Interviewer: The target is a bacterial DUF503 domain-containing protein, with this sequence: MVVGVLKLRFRLFGVASLKEKRKVVKGIIGRIQTHFQAAAAETDLNDLHQSAEVGVTIVGNDARLINSRLDKIVDAVEAWGLAVITESEMEIIHL

The starting nanobody, numbered sequentially along its chain, is: EVQLVESGGGLVQPGGSLTLSCAASGFTFSGYTLAWYRQAPGKKRELVAGIYVTGSTNYMDSVKGRFTISRDNAKNSVYLQMNSLRAEDTAVYYCAAYPRYPSLGDSNYSYWGQGTLVTVSS

The predicted pose of the binder on its target:
Amino acid sequence: MVVGVLKLRFRLFGVASLKEKRKVVKGIIGRIQTHFQAAAAETDLNDLHQSAEVGVTIVGNDARLINSRLDKIVDAVEAWGLAVITESEMEIIHL
Amino acid sequence: EVQLVESGGGLVQPGGSLTLSCAASGFTFSGYTLAWYRQAPGKKRELVAGIYVTGSTNYMDSVKGRFTISRDNAKNSVYLQMNSLRAEDTAVYYCAAYPRYPSLGDSNYSYWGQGTLVTVSS
């Protein structure tokens, strides 16, 4: 069993309130879930207006395919243009 | 040693234009996301624009259609073309670099320049 983990940190444009931030972050999470059938959630920085951390996980049996899917998720997030990725970490776990 | 050096700031009249440059050294520039931030006196630093490794760009709403971020990997440089400048654009502008995946043993995932002052005044 292979588990892929992706941690993304974002800087957000012009967010004045936590309500506005949550809308942007929920939008990113929802698109990841819909387009990639991946688990995603906000995992830190919840009280910051201009920053967010989102965790993503996928499971499979091929580390190369898992790595490729996580790379495609990052590419898609970049293309959506909703925020700037300031930190990106990936880990592939064999169980 | 990593360096980001901004230049091109100055005094300009409302409606004028400036081109900011940020020259980078000490890292593999083509593997980094680049961004411009600004900080006006008494205000928090805010993200202005970003450009990814792929060349995809994003902007804060108030600068869309006026500002253009670009990169030249051969010159290790990122640019901000600022057109139709307004008094509200007065700030110190900073470039920043973010690796897509940080190297092992690297304790700093981002690099920052020292800033260049842009003043929009008649």

Designer: Every structure and outcome here comes from a computational prediction, and none from a measurement.

Interviewer: The first mutant is Tyr101→Ile, in the binder's CDR3. What happens?

Designer: Tyr101 hydrogen-bonds to target Asp71 and rests against target Ser88 and Met90. With the edit, computed binding goes up, and this becomes the parent sequence for further edits. Isoleucine keeps only the Ser88 contact, and binder Arg100 loses a backbone hydrogen bond there. However, binder Leu47 and Asn58 gain hydrogen bonds to the target backbone at Gly14 and Gly81, and binder Met60 meets Gly14. The smaller side chain may let the whole nanobody settle better.

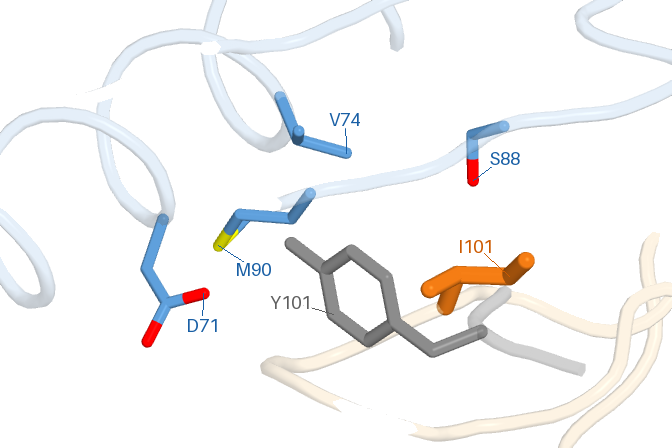
Tyr101→Ile, with the old side chain in gray, the new one in orange, and target Asp71, Val74, Ser88 and Met90 in blue. Throughout, dashed lines are the polar contacts of just the one model drawn; a bond that most other predictions lack is treated as absent in the text.

Interviewer: What about Thr54→Arg, in CDR2?

Designer: Thr54 has no consistent partner on the target. Computed binding stays about level, so the parent sequence stands. The arginine forms a salt bridge with target Asp75, and other CDR2 contacts appear, but binder Arg45 loses target Gln50, and binder Leu47 loses target Leu12 and Gly14. The gains and losses may cancel.

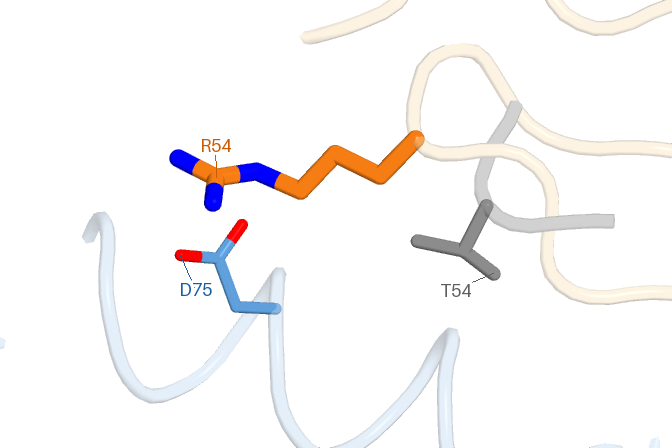
Thr54→Arg, with target Asp75.

Interviewer: And Arg100→Asn, in CDR3?

Designer: Arg100 forms salt bridges with Asp75 and Glu78 on a target helix, and also lies against Glu78. The mutant is predicted to bind far more weakly. It cannot be placed reliably on the target, so its contacts are unknown. Asparagine is short and neutral, and probably cannot replace a long, positive side chain at this acidic patch.

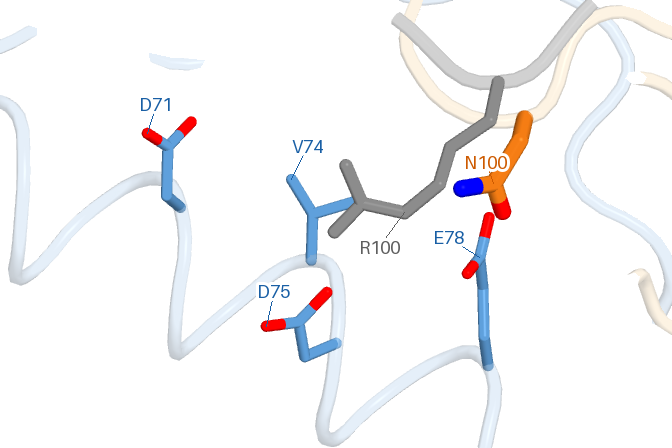
Arg100→Asn laid onto the earlier design's pose, with target Asp71, Val74, Asp75 and Glu78.

Interviewer: How does Tyr98→Trp fare, in the same loop?

Designer: Tyr98 sits against Val84 and Thr86 on a target strand. Tryptophan is strongly disfavored by the calculation, and no trustworthy arrangement of the complex emerges. Being aromatic is apparently not enough; the larger double ring may not fit where tyrosine does.

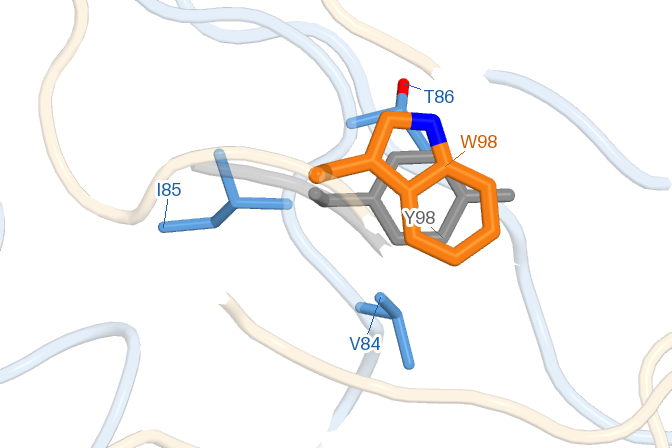
Tyr98→Trp, with target Val84, Ile85 and Thr86.

Interviewer: What does Pro102→Tyr do in CDR3?

Designer: Pro102 only grazes target Asp71. Computed binding goes down. Unlike proline, tyrosine has a backbone NH to donate, and its backbone pairs with that of target Ser88 and Met90. Meanwhile, binder Leu47 loses target Leu12 and Gly14, and binder Asn58 switches its hydrogen bond from target Gly81 to Ala83. The new pairing may shift the binder at a cost it does not repay.

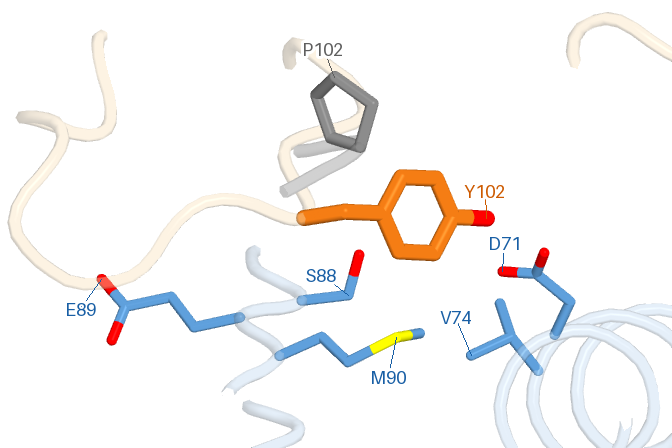
Pro102→Tyr, with the old binder laid onto the new pose, near target Asp71, Ser88 and Met90.

Interviewer: What comes of Tyr52→Ala, in CDR2?

Designer: Tyr52 lies against target Glu78 and Gly81 and hydrogen-bonds to the backbone of target Ala83. This mutant is predicted to bind more weakly. Alanine keeps only the Glu78 contact, and binder Arg45, Leu47 and Asn58 lose hydrogen bonds to target Gln50, Gly14 and Gly81. In this parent sequence, the ring seems to help hold the wider interface in place.

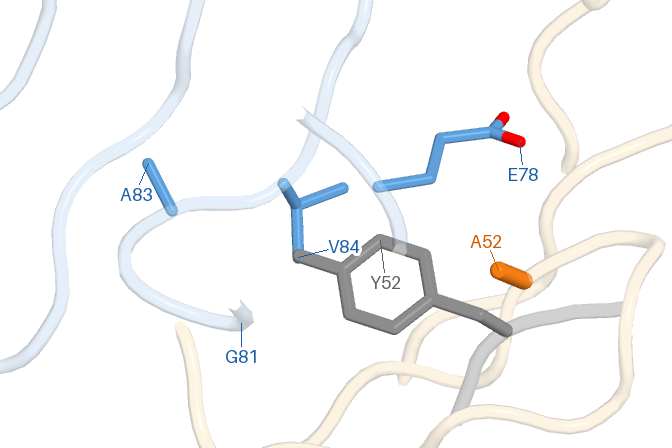
Tyr52→Ala, with target Glu78, Gly81, Ala83 and Val84.

Interviewer: And Ser103→Lys, in CDR3?

Designer: Ser103 makes no lasting contact with the target. Computed binding goes down sharply. Lysine finds no steady partner either, while binder Arg45 loses target Gln50, and binder Leu47 loses target Leu12 and Gly14. Those same losses accompany Thr54→Arg without a net penalty, so the contacts do not explain the size of this drop.

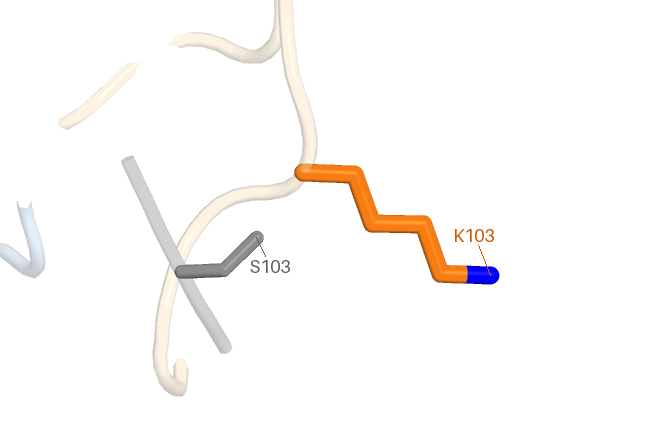
Ser103→Lys, with the old binder laid onto the new pose and no target residue close enough to draw.

Interviewer: How does Pro102→Gln compare with the parent sequence?

Designer: The proline, again, just brushes target Asp71. The calculation has no real preference, so proline stays. Glutamine makes the same backbone pairing with target Ser88 and Met90 as tyrosine, with the same losses elsewhere. Here, though, binder Leu104 also meets target Lys7 and forms a backbone hydrogen bond with Met90, which may make up the difference.

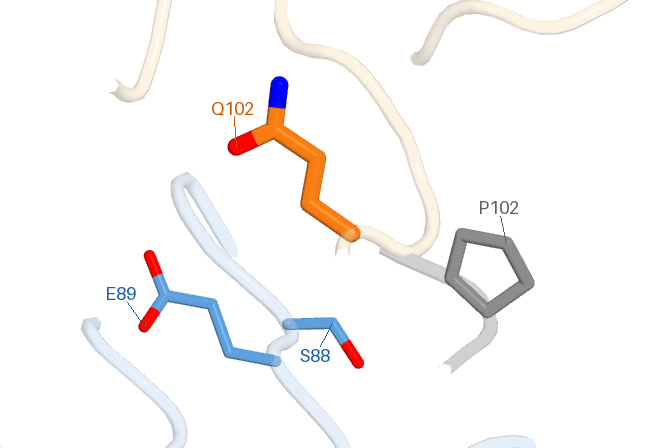
Pro102→Gln, with the old binder laid onto the new pose, near target Ser88 and Glu89.

Interviewer: What happens with Tyr98→Val?

Designer: This replaces the CDR3 ring that covers target Val84 and Thr86. Computed binding goes down steeply, and the binder's placement becomes uncertain. Valine is hydrophobic but probably too short to cover that surface. Together with the tryptophan result, this suggests that the site needs something of tyrosine's size and shape.

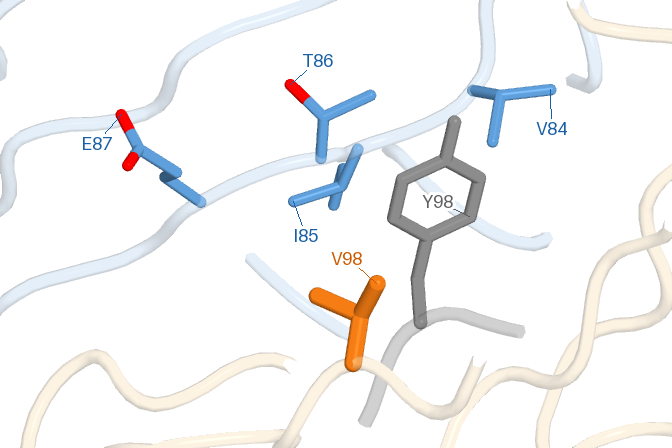
Tyr98→Val, with target Val84, Ile85, Thr86 and Glu87.

Interviewer: What about Asn58→Gly, in CDR2?

Designer: Asn58 rests on target Phe13 and hydrogen-bonds to the backbone of target Gly81. Glycine is favored by the calculation and joins Ile101 in the parent sequence. It only skims those two residues, but binder Tyr52 now lies against target Ile85. Removing the side chain, or freeing the backbone, may let CDR2 sit better against the target strand.

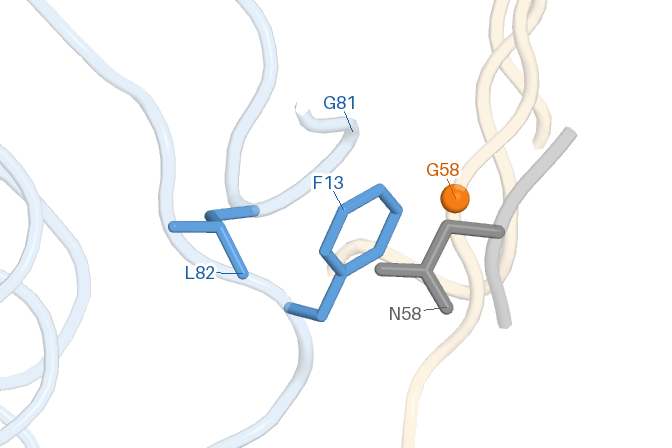
Asn58→Gly, with target Phe13, Gly81 and Leu82.

Interviewer: How does Asn108→Asp fare, in CDR3?

Designer: Asn108 hydrogen-bonds to the backbone of target Ser88. Computed binding is essentially unchanged, and the edit is not kept. Aspartate, which lacks asparagine's hydrogen-bond donor, holds no steady contact, and binder Ile101 also leaves Ser88. Both contacts appear dispensable.

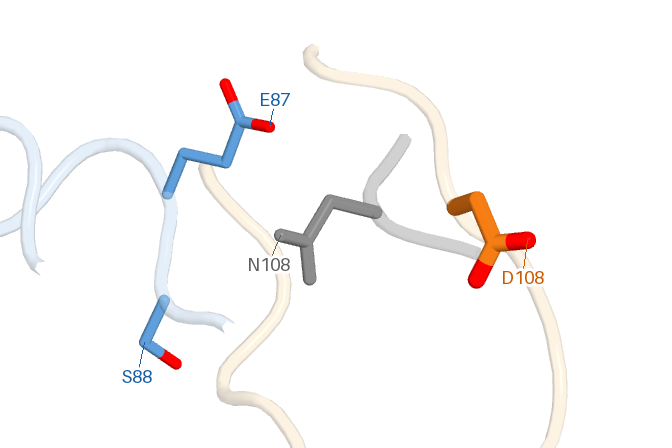
Asn108→Asp, with target Glu87 and Ser88.

Interviewer: What does Tyr52→Ala do in the current parent sequence?

Designer: Tyr52 now lies against target Glu78 and Ile85 and hydrogen-bonds to the target backbone at Ala83 and Ile85. The mutant is predicted to bind about as tightly, and tyrosine stays. Alanine retains Glu78, binder Ser56 gains target Ala79, and binder Ile101 loses target Ser88. The hydrogen bonds from binder Arg45 and Leu47 survive this time, so Gly58 may make the binder's seating less dependent on the ring.

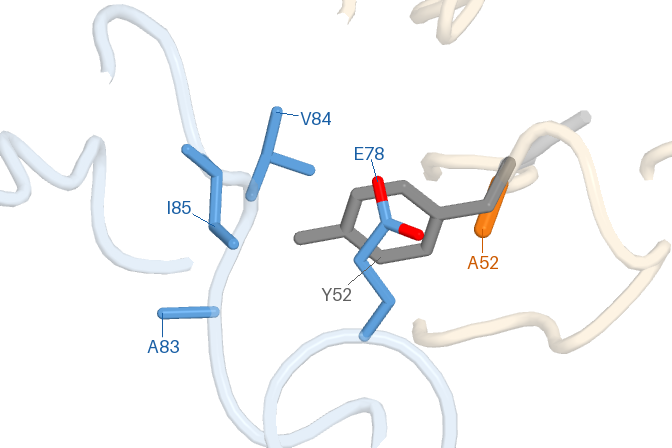
Tyr52→Ala, with target Glu78, Ala83, Val84 and Ile85.

Interviewer: And Gly105→Ala, in CDR3?

Designer: Gly105 has only a glancing contact with target Met90. The calculation is indifferent, so glycine remains. Alanine has no regular partner, and other contacts are unchanged. The loop seems to have room for a methyl group but nothing to gain from it.

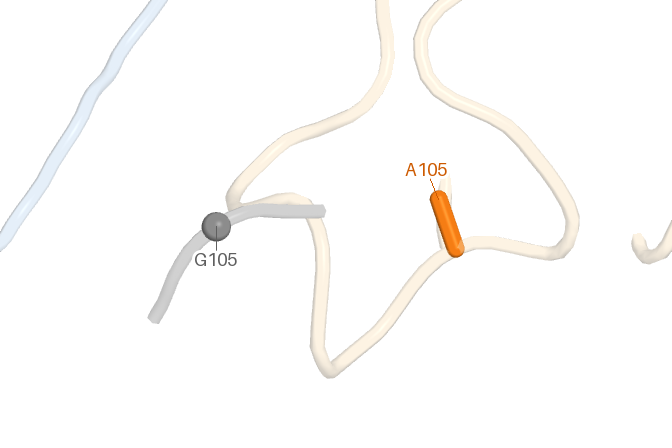
Gly105→Ala, with the old binder laid onto the new pose and no target residue near enough to show.

Interviewer: What about its neighbor, with Leu104→Ile?

Designer: Leu104 leans on target Glu91. Computed binding holds about steady, and the parent sequence is retained. Isoleucine, which branches closer to the backbone, does not maintain that contact, suggesting that it contributes little.

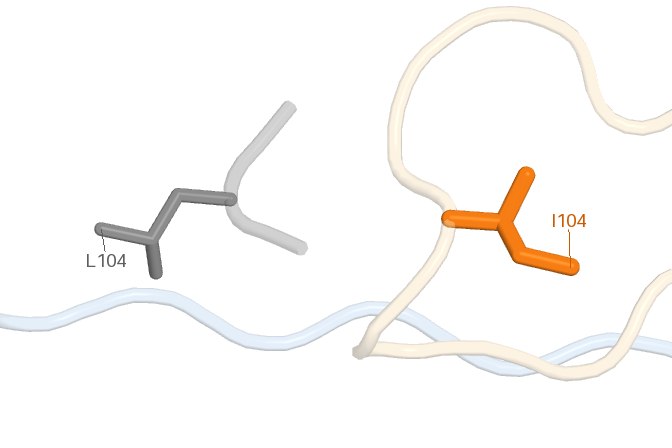
Leu104→Ile, with the old binder laid onto the new pose and no target residue within drawing range.

Interviewer: What is the effect of Arg100→Asp?

Designer: Arg100 still bridges target Asp75 and Glu78. The edit is heavily disfavored by the calculation, which yields no dependable binding position. Aspartate removes the positive charge and would bring a negative one toward an acidic helix, so lost salt bridges and repulsion are both plausible causes.

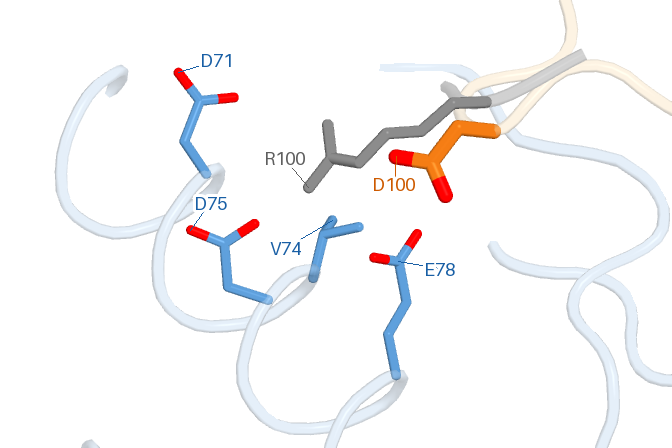
Arg100→Asp laid onto the earlier design's pose, with target Asp71, Val74, Asp75 and Glu78.

Interviewer: And Arg100→Phe?

Designer: Besides making its salt bridges, the arginine presses against target Glu78. With phenylalanine, the nanobody is predicted to bind much more weakly, and its placement is again unresolved. Bulk alone seems no substitute. All three replacements lack a positive charge, which points to charge pairing as this position's likely job.

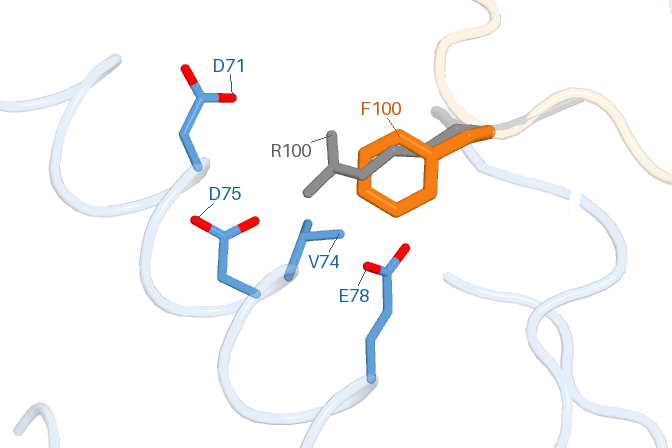
Arg100→Phe laid onto the earlier design's pose, with target Asp71, Val74, Asp75 and Glu78.

Interviewer: What does Thr54→Arg do in the current parent sequence?

Designer: Here Thr54 lightly brushes target Glu78. Computed binding goes up, and Arg54 is carried forward with Ile101 and Gly58. The arginine again forms a salt bridge with target Asp75, while binder Ser56 hydrogen-bonds to the Glu78 backbone and rests on target Ala79. This time binder Arg45 and Leu47 keep their contacts. The two arginine mutants differ only at position 58, so glycine there may let CDR2 reach the helix without pulling the framework away.

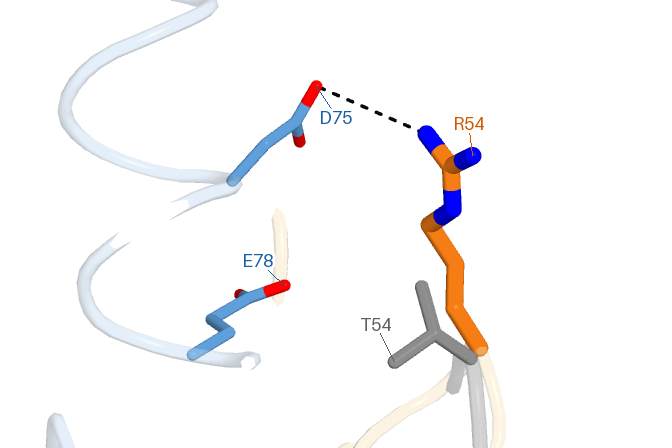
Thr54→Arg, with target Asp75 and Glu78.

Interviewer: How does Tyr59→Leu fare, in CDR2?

Designer: Tyr59 scarcely reaches target Phe13. Predicted binding is much the same, so the edit is not adopted. Leucine makes an equally faint contact, and binder Asn108 picks up target Glu87. Position 59 is probably too peripheral for this swap to matter.

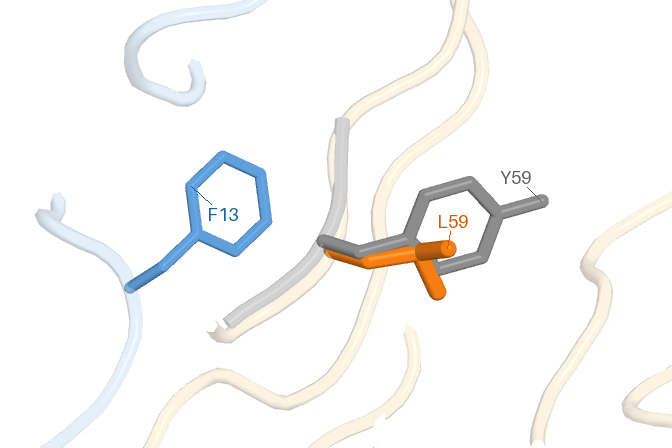
Tyr59→Leu, with target Phe13.

Interviewer: Which design comes out best overall?

Designer: The one combining Thr54→Arg, Asn58→Gly and Tyr101→Ile. It is predicted to bind far more tightly than the starting nanobody, with a confidently modelled interface. Its sequence is: EVQLVESGGGLVQPGGSLTLSCAASGFTFSGYTLAWYRQAPGKKRELVAGIYVRGSTGYMDSVKGRFTISRDNAKNSVYLQMNSLRAEDTAVYYCAAYPRIPSLGDSNYSYWGQGTLVTVSS

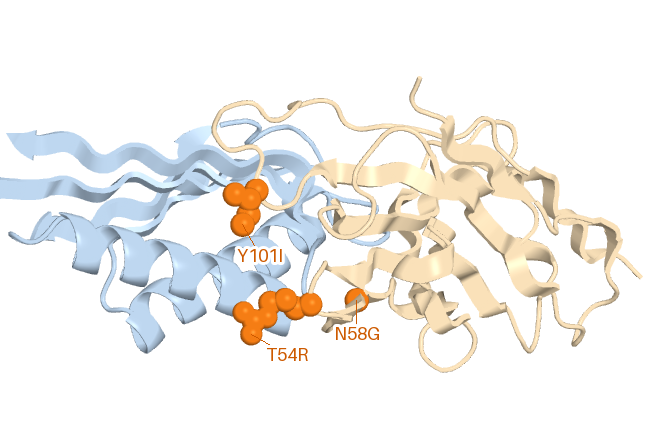
The whole final complex, with the target in pale blue, the binder in pale orange, and side chains that differ from the start as orange spheres.

Interviewer: So what does this target want from a binder?

Designer: The predictions favor long, positive side chains facing its acidic helix. In the final design, binder Arg100 pairs with target Asp71, Asp75 and Glu78, and binder Arg54 also engages Asp75. They favor tyrosine at binder position 98, over target Val84 and Thr86, and isoleucine rather than tyrosine at 101. Glycine is preferred to asparagine at 58, and Arg54 helps only alongside it. Binder Tyr52 bonds to the target strand's backbone, though it matters less once Gly58 is present.

The framework contributes contacts too: binder Tyr37, Arg45, Leu47 and Met60 together cover the target from Arg11 to Gly14, and Arg45 also reaches target Gln50. No edit tests these positions directly, but every favored mutant preserves their contacts.

The predictions argue against removing the charge at binder position 100, enlarging or shrinking Tyr98, and placing tyrosine at 102 or lysine at 103. The edits tried at 59, 104, 105 and 108 make little difference. Overall, they favor new contacts that leave the rest of the interface seated.